# Reading the interface of a minibinder against a MobB domain protein

The target was a molybdopterin-guanine dinucleotide biosynthesis protein B (MobB) domain-containing protein from Sutterellaceae, and the sequence may cover just one domain of it. The site combined several loops, a short helical turn and the end of the C-terminal helix.

Target sequence: MFLFGITGYSGSGKTTLNEKVVECLRALGYSVSCVKDAHHQVDLDTPGKDTYRYRVSGAEQVILRTPDRWALMEETPEGRKPLSEILRAMKPVDFVLLEGFKDDGDFPRIEVSRGPHKEAPLWTKRGDIVAVASDTPEGIPPGMSWLNLNEPRQVADFIVSLRDSWMKEKDNVKE

Starting minibinder, 76 residues: NEEEEEIEEELKEAAEEFVEEIFEEMKKNGEKSYSFRKALKLARAKAKALGYSEKSKVIFFRFFFAEYFRKEKENQ

Structure prediction before any mutation:
Amino acid sequence: MFLFGITGYSGSGKTTLNEKVVECLRALGYSVSCVKDAHHQVDLDTPGKDTYRYRVSGAEQVILRTPDRWALMEETPEGRKPLSEILRAMKPVDFVLLEGFKDDGDFPRIEVSRGPHKEAPLWTKRGDIVAVASDTPEGIPPGMSWLNLNEPRQVADFIVSLRDSWMKEKDNVKE
Amino acid sequence: NEEEEEIEEELKEAAEEFVEEIFEEMKKNGEKSYSFRKALKLARAKAKALGYSEKSKVIFFRFFFAEYFRKEKENQ
Repeated sequence: MFLFGITGYSGSGKTTLNEKVVECLRALGYSVSCVKDAHHQVDLDTPGKDTYRYRVSGAEQVILRTPDRWALMEETPEGRKPLSEILRAMKPVDFVLLEGFKDDGDFPRIEVSRGPHKEAPLWTKRGDIVAVASDTPEGIPPGMSWLNLNEPRQVADFIVSLRDSWMKEKDNVKE
Repeated sequence: NEEEEEIEEELKEAAEEFVEEIFEEMKKNGEKSYSFRKALKLARAKAKALGYSEKSKVIFFRFFFAEYFRKEKENQ
């Protein structure tokens, strides 16, 4: 699985780009899954439903199975499940889009930016930003790749090129 | 300003030199490519050994990945 992040400040348009990039990768014939890191406590179930009632009664895991999908919720009162454990439990796919995970740094990220912003760009603060997707190339520093935010296929093609470059880590053990 | 530009050029040159070292090591060991994780780990270790500040590390990584991708494309 190739891991990549599409990140940016609130209001940057990253969610719209994320959705379109998934669509583009699927249209190119790749399998794609997404993982989102949420900083707030979030209830994934609906109050009054059976799964909610099981969870609030103290169930450590609740599974809902339907004819065309299933879901597992696991309570983690001692801390967040490590990203490596989450990834190990996933079905193999060609690409995994990671949203958030700012404290996990072992994958390349694309920063989405739309117009001037009051805070300094993330690429000034992070060493894992490999490209910036924005409306125009203005303000993109030397050595940073620019991608057109309004051309999601260009972004998808860039992500595919990263995958082609980086997948071959295991070829050199024991010559 | 002029001092910042000089520092950035020094970081760019250091990054490009280090990428050359990495590609020579890959050739010597018969390796085809590195993972992003391995390349980033090597760049982090180099920046630490050179004593870079957090600001300098980010600039160094930017030029490191730019040069790495350029060298990769040349070898295709």

All structures and binding effects here were inferred by computation, not observed in an experiment.

In the starting model, the binder's second helix laid F36 against a patch including target P108 and W166, with R37 and R44 beside target D106. Its third helix ran from the target's T124–G127 stretch, past the P141–M144 loop, to L162, S165 and W166. Each design below was built on the current lead, meaning the best design so far, and compared with it.

## The binder's loop and third helix

In design 1, S33T undermined the predicted interaction. S33, in the loop before the binder's second helix, had only grazed target S165, and the mutant could not be placed on the target with confidence. Threonine's extra methyl can restrict a loop, but so faint a contact did not explain the result. Serine stayed.

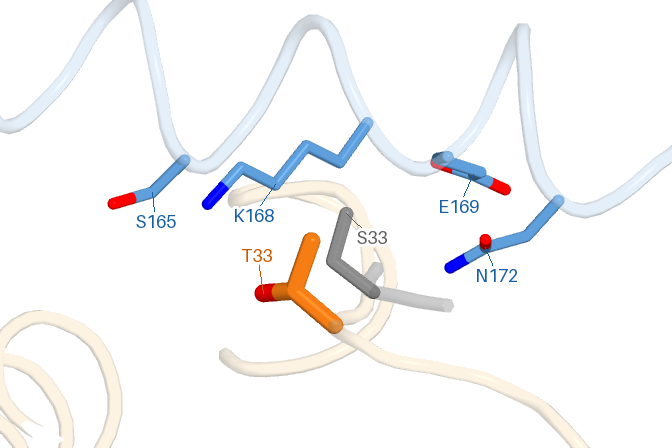
S33T near target S165, K168 and E169, with the old side chain gray, the new one orange and target residues blue. Only one of the repeated predictions is pictured each time, with dashes for its possible hydrogen bonds; the discussion ignores those that don't recur across predictions.

Introduced in design 2, V58Q was a setback for modelled binding and was dropped. Valine had rested against target T124, K125 and R126, whereas glutamine gave no reliable binding geometry. A compact hydrophobe plausibly suited the nonpolar parts of those residues better than a longer, flexible amide.

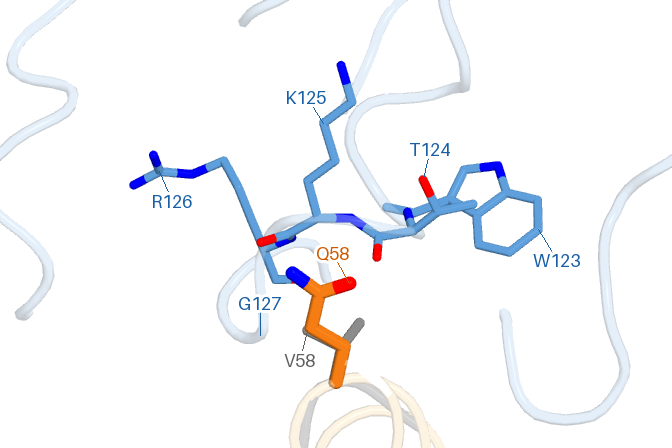
V58Q laid onto the earlier design's pose, beside target T124, K125 and R126.

Design 3 combined E31L, R62M and F63W, and was predicted to be a worse binder. E31 had no lasting target contact, but R62 had lain along target P141, G143 and M144 and hydrogen-bonded to the P142 backbone, while F63 had covered P142 and G143. Methionine's side chain cannot donate that bond, and tryptophan may have been too bulky. With no trustworthy model of the complex, the cause stayed open, and none was kept.

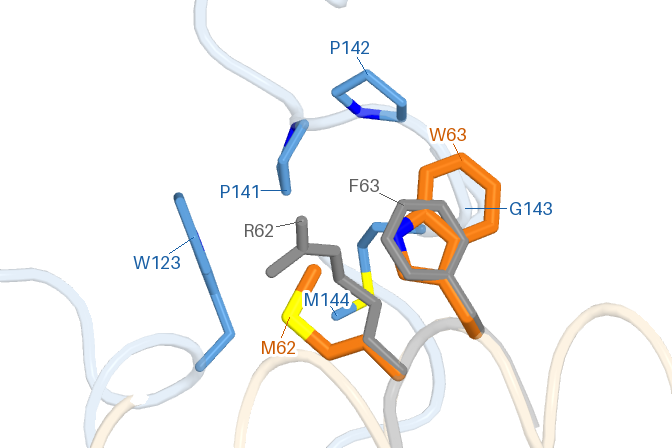
R62M and F63W laid onto the earlier design's pose, by target W123 and P141–M144.

For design 4, F65H, the computed call was better. Phenylalanine had leaned on target W166, while histidine met V130, and the binder shifted. Binder F36 left target D106 and F107 for L162 and S165, gaining a backbone-to-backbone hydrogen bond with S165, and binder S35 lost its bond to target E169. A smaller, more polar ring may have let the helix settle more comfortably. This became the current lead.

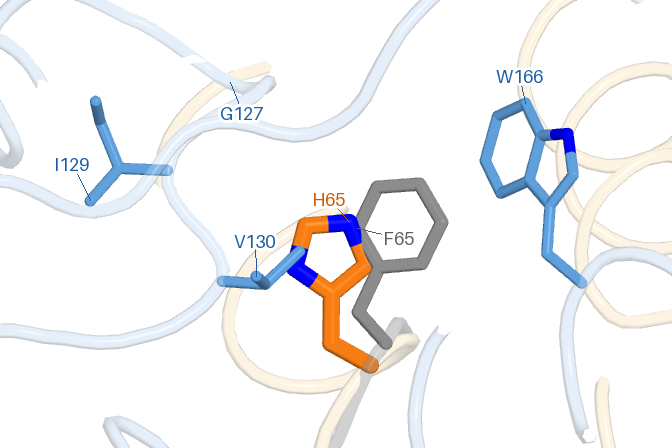
F65H with target G127, I129, V130 and W166.

With R62V and Y68H in design 5, predicted affinity fell sharply, and no dependable placement emerged. Y68 had only brushed target S165, whereas R62 still lined the P141–M144 loop. Valine has neither arginine's reach nor its hydrogen-bond donors, making R62V the likelier culprit, though it was not tested alone. Both were discarded.

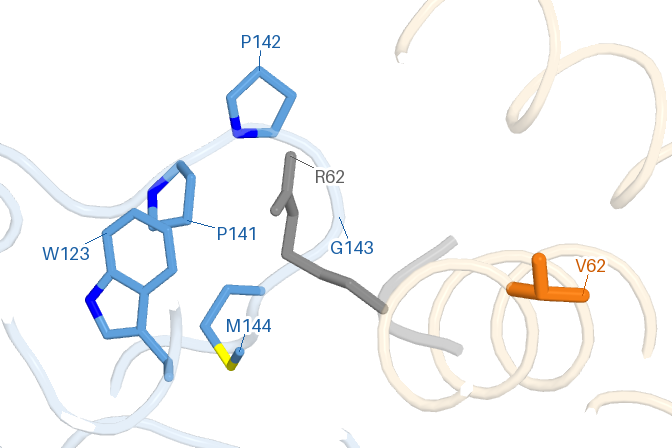
R62V laid onto the earlier design's pose, by target W123 and P141–M144.

## Around target D106 and W166, and the flanking contacts

In design 6, the R37Y mutation greatly decreased the binder's expected affinity. R37 had formed a salt bridge with target D106 and lain against W166, and the mutant's position on the target was uncertain. Tyrosine could in principle pack against tryptophan, but it offers an aspartate no positive charge, which probably contributed. Arginine stayed.

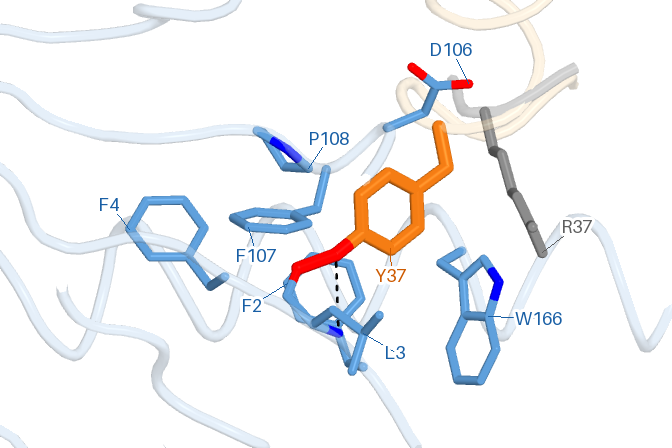
R37Y with target D106, F107, P108 and W166.

F36L weakened the modelled interaction in design 7 and was not kept. Leucine preserved the backbone hydrogen bond to target S165 and the packing against S165 and W166, but no longer reached V130 or L162. The larger, flat ring seemed to be needed to span this hydrophobic patch.

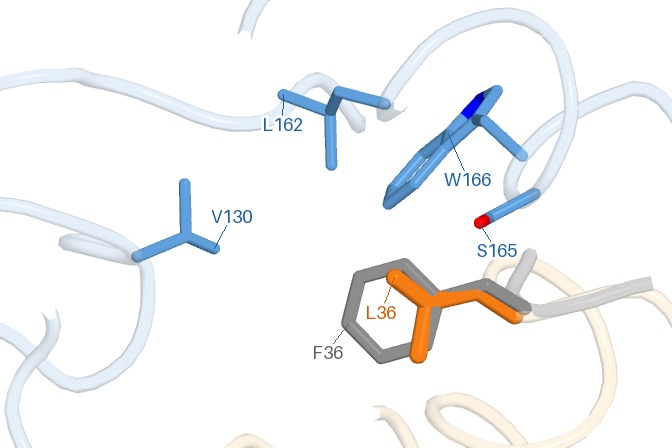
F36L among target V130, L162, S165 and W166.

Introduced together in design 8, S33H and V58L were a large setback for predicted binding. Binder position 33 traded target K168 for M167, and L58 kept K125 and R126 but lost T124. The binder shifted, moving its F36 onto target D106, F107 and P108 and away from L162 and S165, backbone bond included. Leucine may have fitted valine's spot poorly, but the two effects could not be separated. The current lead stood.

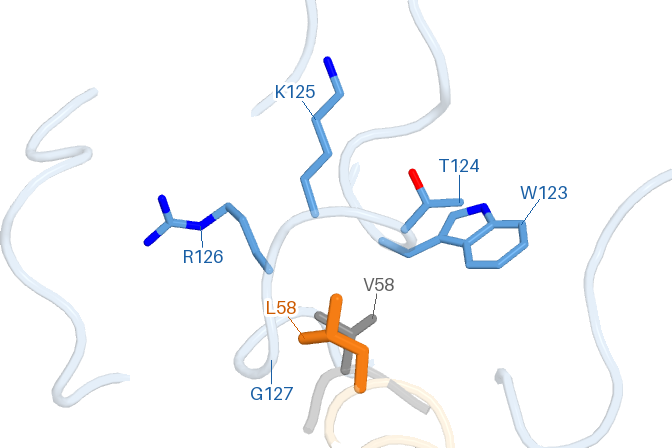
V58L beside target T124, K125 and R126.

Design 9, carrying S33T, F36L and F69M, was computed to be a poorer binder and was set aside. S33 had packed against target K168, while threonine only skimmed K168 and D171. L36 again missed target V130 and L162, and position 69 moved from L162 to S165. Leaving L162 uncovered was a plausible cost, and both S33T and F36L had already fared worse individually.

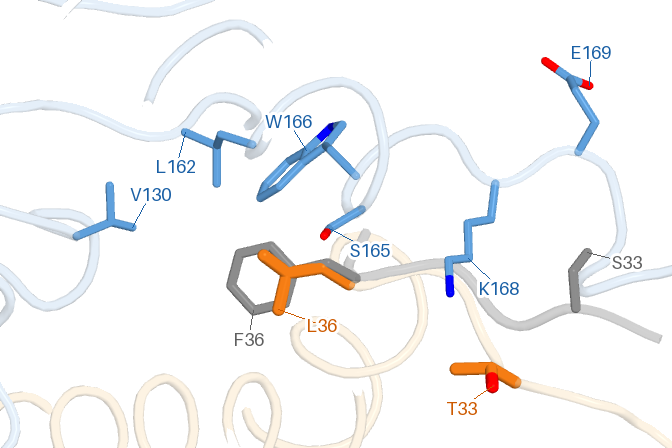
F36L and S33T with target V130, L162, S165, W166 and K168.

For R37K with H65Q, design 10, the predicted call was far worse, and neither was retained. R37 had engaged target D106 and W166, and H65 had touched V130, but the mutant had no convincing bound arrangement. Since lysine kept the charge, the loss may have reflected arginine's flat guanidinium group, histidine's ring, or both.

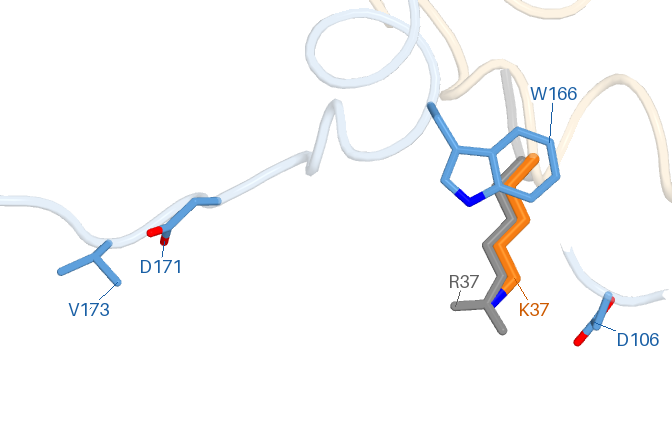
R37K near target D106 and W166.

## Along the target's C-terminal helix and tail

With E31R and F69L in design 11, predicted affinity rose, giving a new current lead. R31 lightly touched target N172, where glutamate had lacked a steady partner, and L69 kept L162 while adding W166. The binder shifted so that its S33 hydrogen-bonded to the target S165 backbone and its Y34 paired backbones with target M167. Binder F36 gained target D106 but gave up L162 and S165, including the backbone bond. Better seating of the loop may have outweighed those losses, though neither mutation could be credited alone.

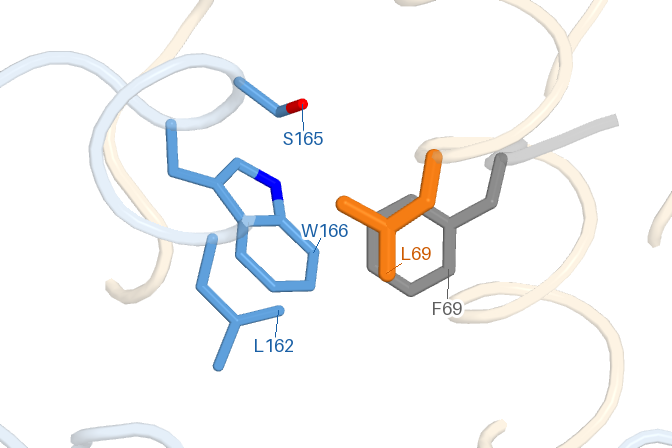
F69L against target L162, S165 and W166.

Within this new background, S33T (design 12) decreased computed affinity and was dropped. Serine had bonded to the target S165 backbone and packed against M167, while threonine managed only a glancing contact with K170. The added methyl may have unsettled the loop in this particular setting.

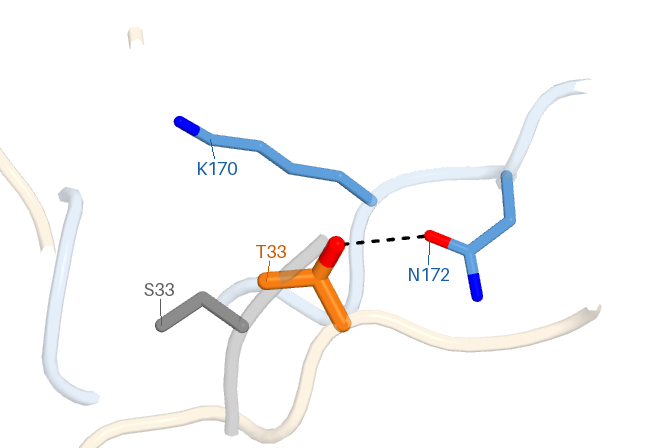
S33T near target K170 and N172, with the old binder laid onto the new pose.

R31Y and A66Q, in design 13, severely undermined the predicted interaction. Y31 turned a faint contact with target N172 into packing and a hydrogen bond to its backbone, and Q66 touched G143 as alanine had. However, binder Y34 lost its backbone bond to target M167. Tyrosine may have pulled the loop out of register, or glutamine may have crowded the glycine. The new contacts did not make a better design, and the pair was rejected.

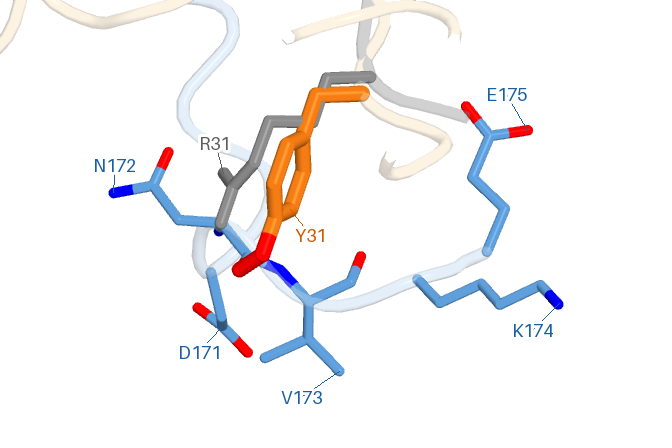
R31Y beside target D171 through E175.

Introduced in design 14, S33T, F64Y and E72V improved modelled binding, and all three passed into the current lead. This time T33 kept the hydrogen bond to the target S165 backbone, though not the M167 packing. Position 64 had no steady target contact before or after, and V72 still rested on S165 without glutamate's hydrogen bond. Because S33T alone had hurt the same parent, the gain presumably depended on one or both companions. The contacts did not reveal how.

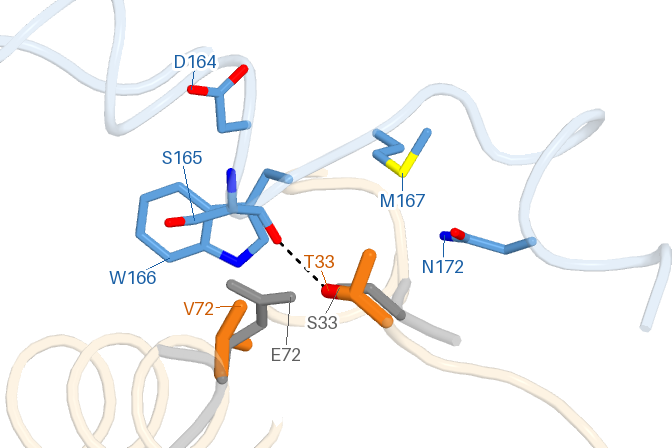
S33T and E72V with target D164, S165, W166 and M167.

Design 15, with T33S, A39L and L69F, was predicted to bind less well and went no further. S33 lacked threonine's bond to target S165 and only grazed S165 and M167, while position 39 stayed at the fringe of W166. F69 spread over target F158, S161, L162 and S165 but lost W166. That fitted a preference for leucine bridging L162 and W166, although the lost loop bond could equally have been responsible.

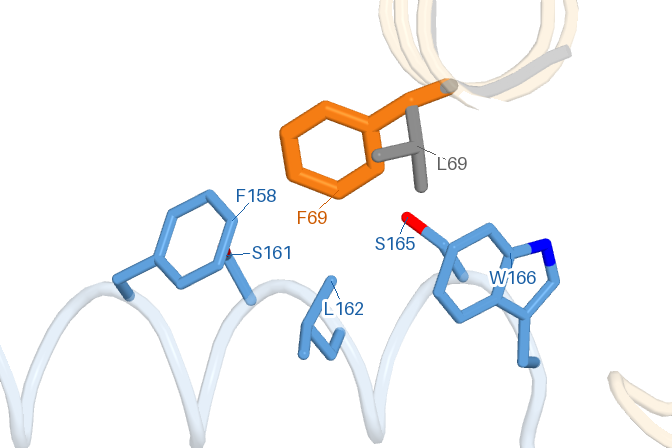
L69F among target F158, S161, L162, S165 and W166.

## Facing target G127

For design 16, L40M, the computed call was better, and it became the current lead. Leucine, on the second helix, had made marginal contact with target G127 and D128, and methionine was just as marginal with D106 and G127. An unbranched, flexible chain might have suited this polar edge, but such light contacts did not explain the gain.

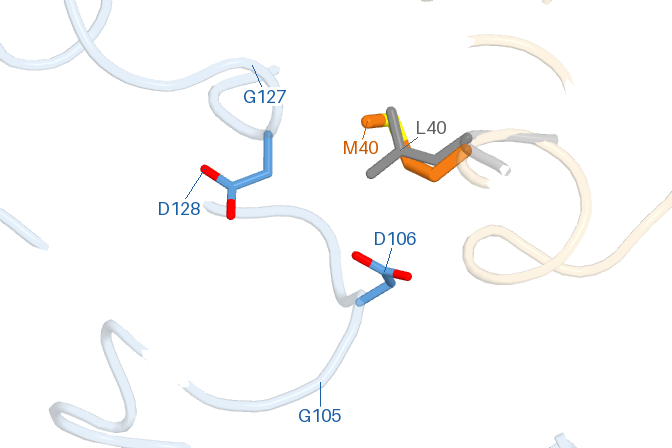
L40M near target D106, G127 and D128.

With F61D in design 17, expected affinity fell, so phenylalanine stayed. Both side chains touched target G127, and binder H65 even picked up W166. The likely cost was replacing a broad nonpolar ring with a small charged group that is expensive to strip of water, next to a target loop already carrying D128.

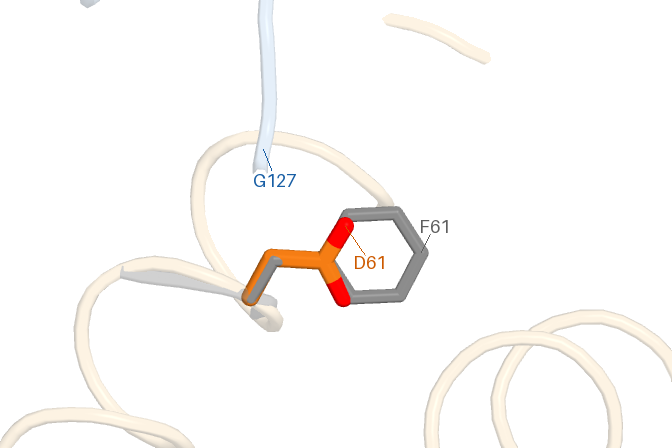
F61D facing target G127.

## The whole interface

The best design overall was design 16, carrying E31R, S33T, L40M, F64Y, F65H, F69L and E72V. It was predicted to bind far better than the start, and its interface was modelled with confidence.

Final sequence: NEEEEEIEEELKEAAEEFVEEIFEEMKKNGRKTYSFRKAMKLARAKAKALGYSEKSKVIFFRFYHAEYLRKVKENQ

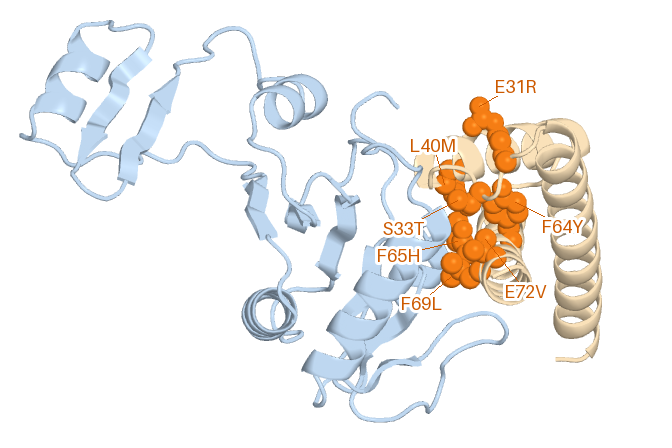
The final complex, with the target pale blue, the binder pale orange and side chains that differ from the start as orange spheres.

On the binder's second helix, the predictions favored an aromatic F36, which ended up against target D106, F107, P108, D128 and W166. They also favored arginine at 37 beside target D106, and methionine over leucine at 40. Binder R44 supplied the final salt bridge to D106 but was never varied.

On the third helix, they favored a compact V58 against target T124–R126, a nonpolar F61 over G127, and H65, which finally hydrogen-bonded to the G127 backbone while packing against V130. Support for binder R62, F63 and a small A66 at the target's P141–M144 loop, and for L69 and V72 at its C-terminal helix, came only from combined mutations. In the binder's loop, a small hydroxyl side chain at 33 did best when it reached the target S165 backbone, with serine or threonine preferred according to background.

The predictions argued against shrinking F36, replacing R37 with tyrosine, lengthening V58 or putting an acid at 61. Less directly, they also argued against giving up the long hydrogen-bond donor at 62.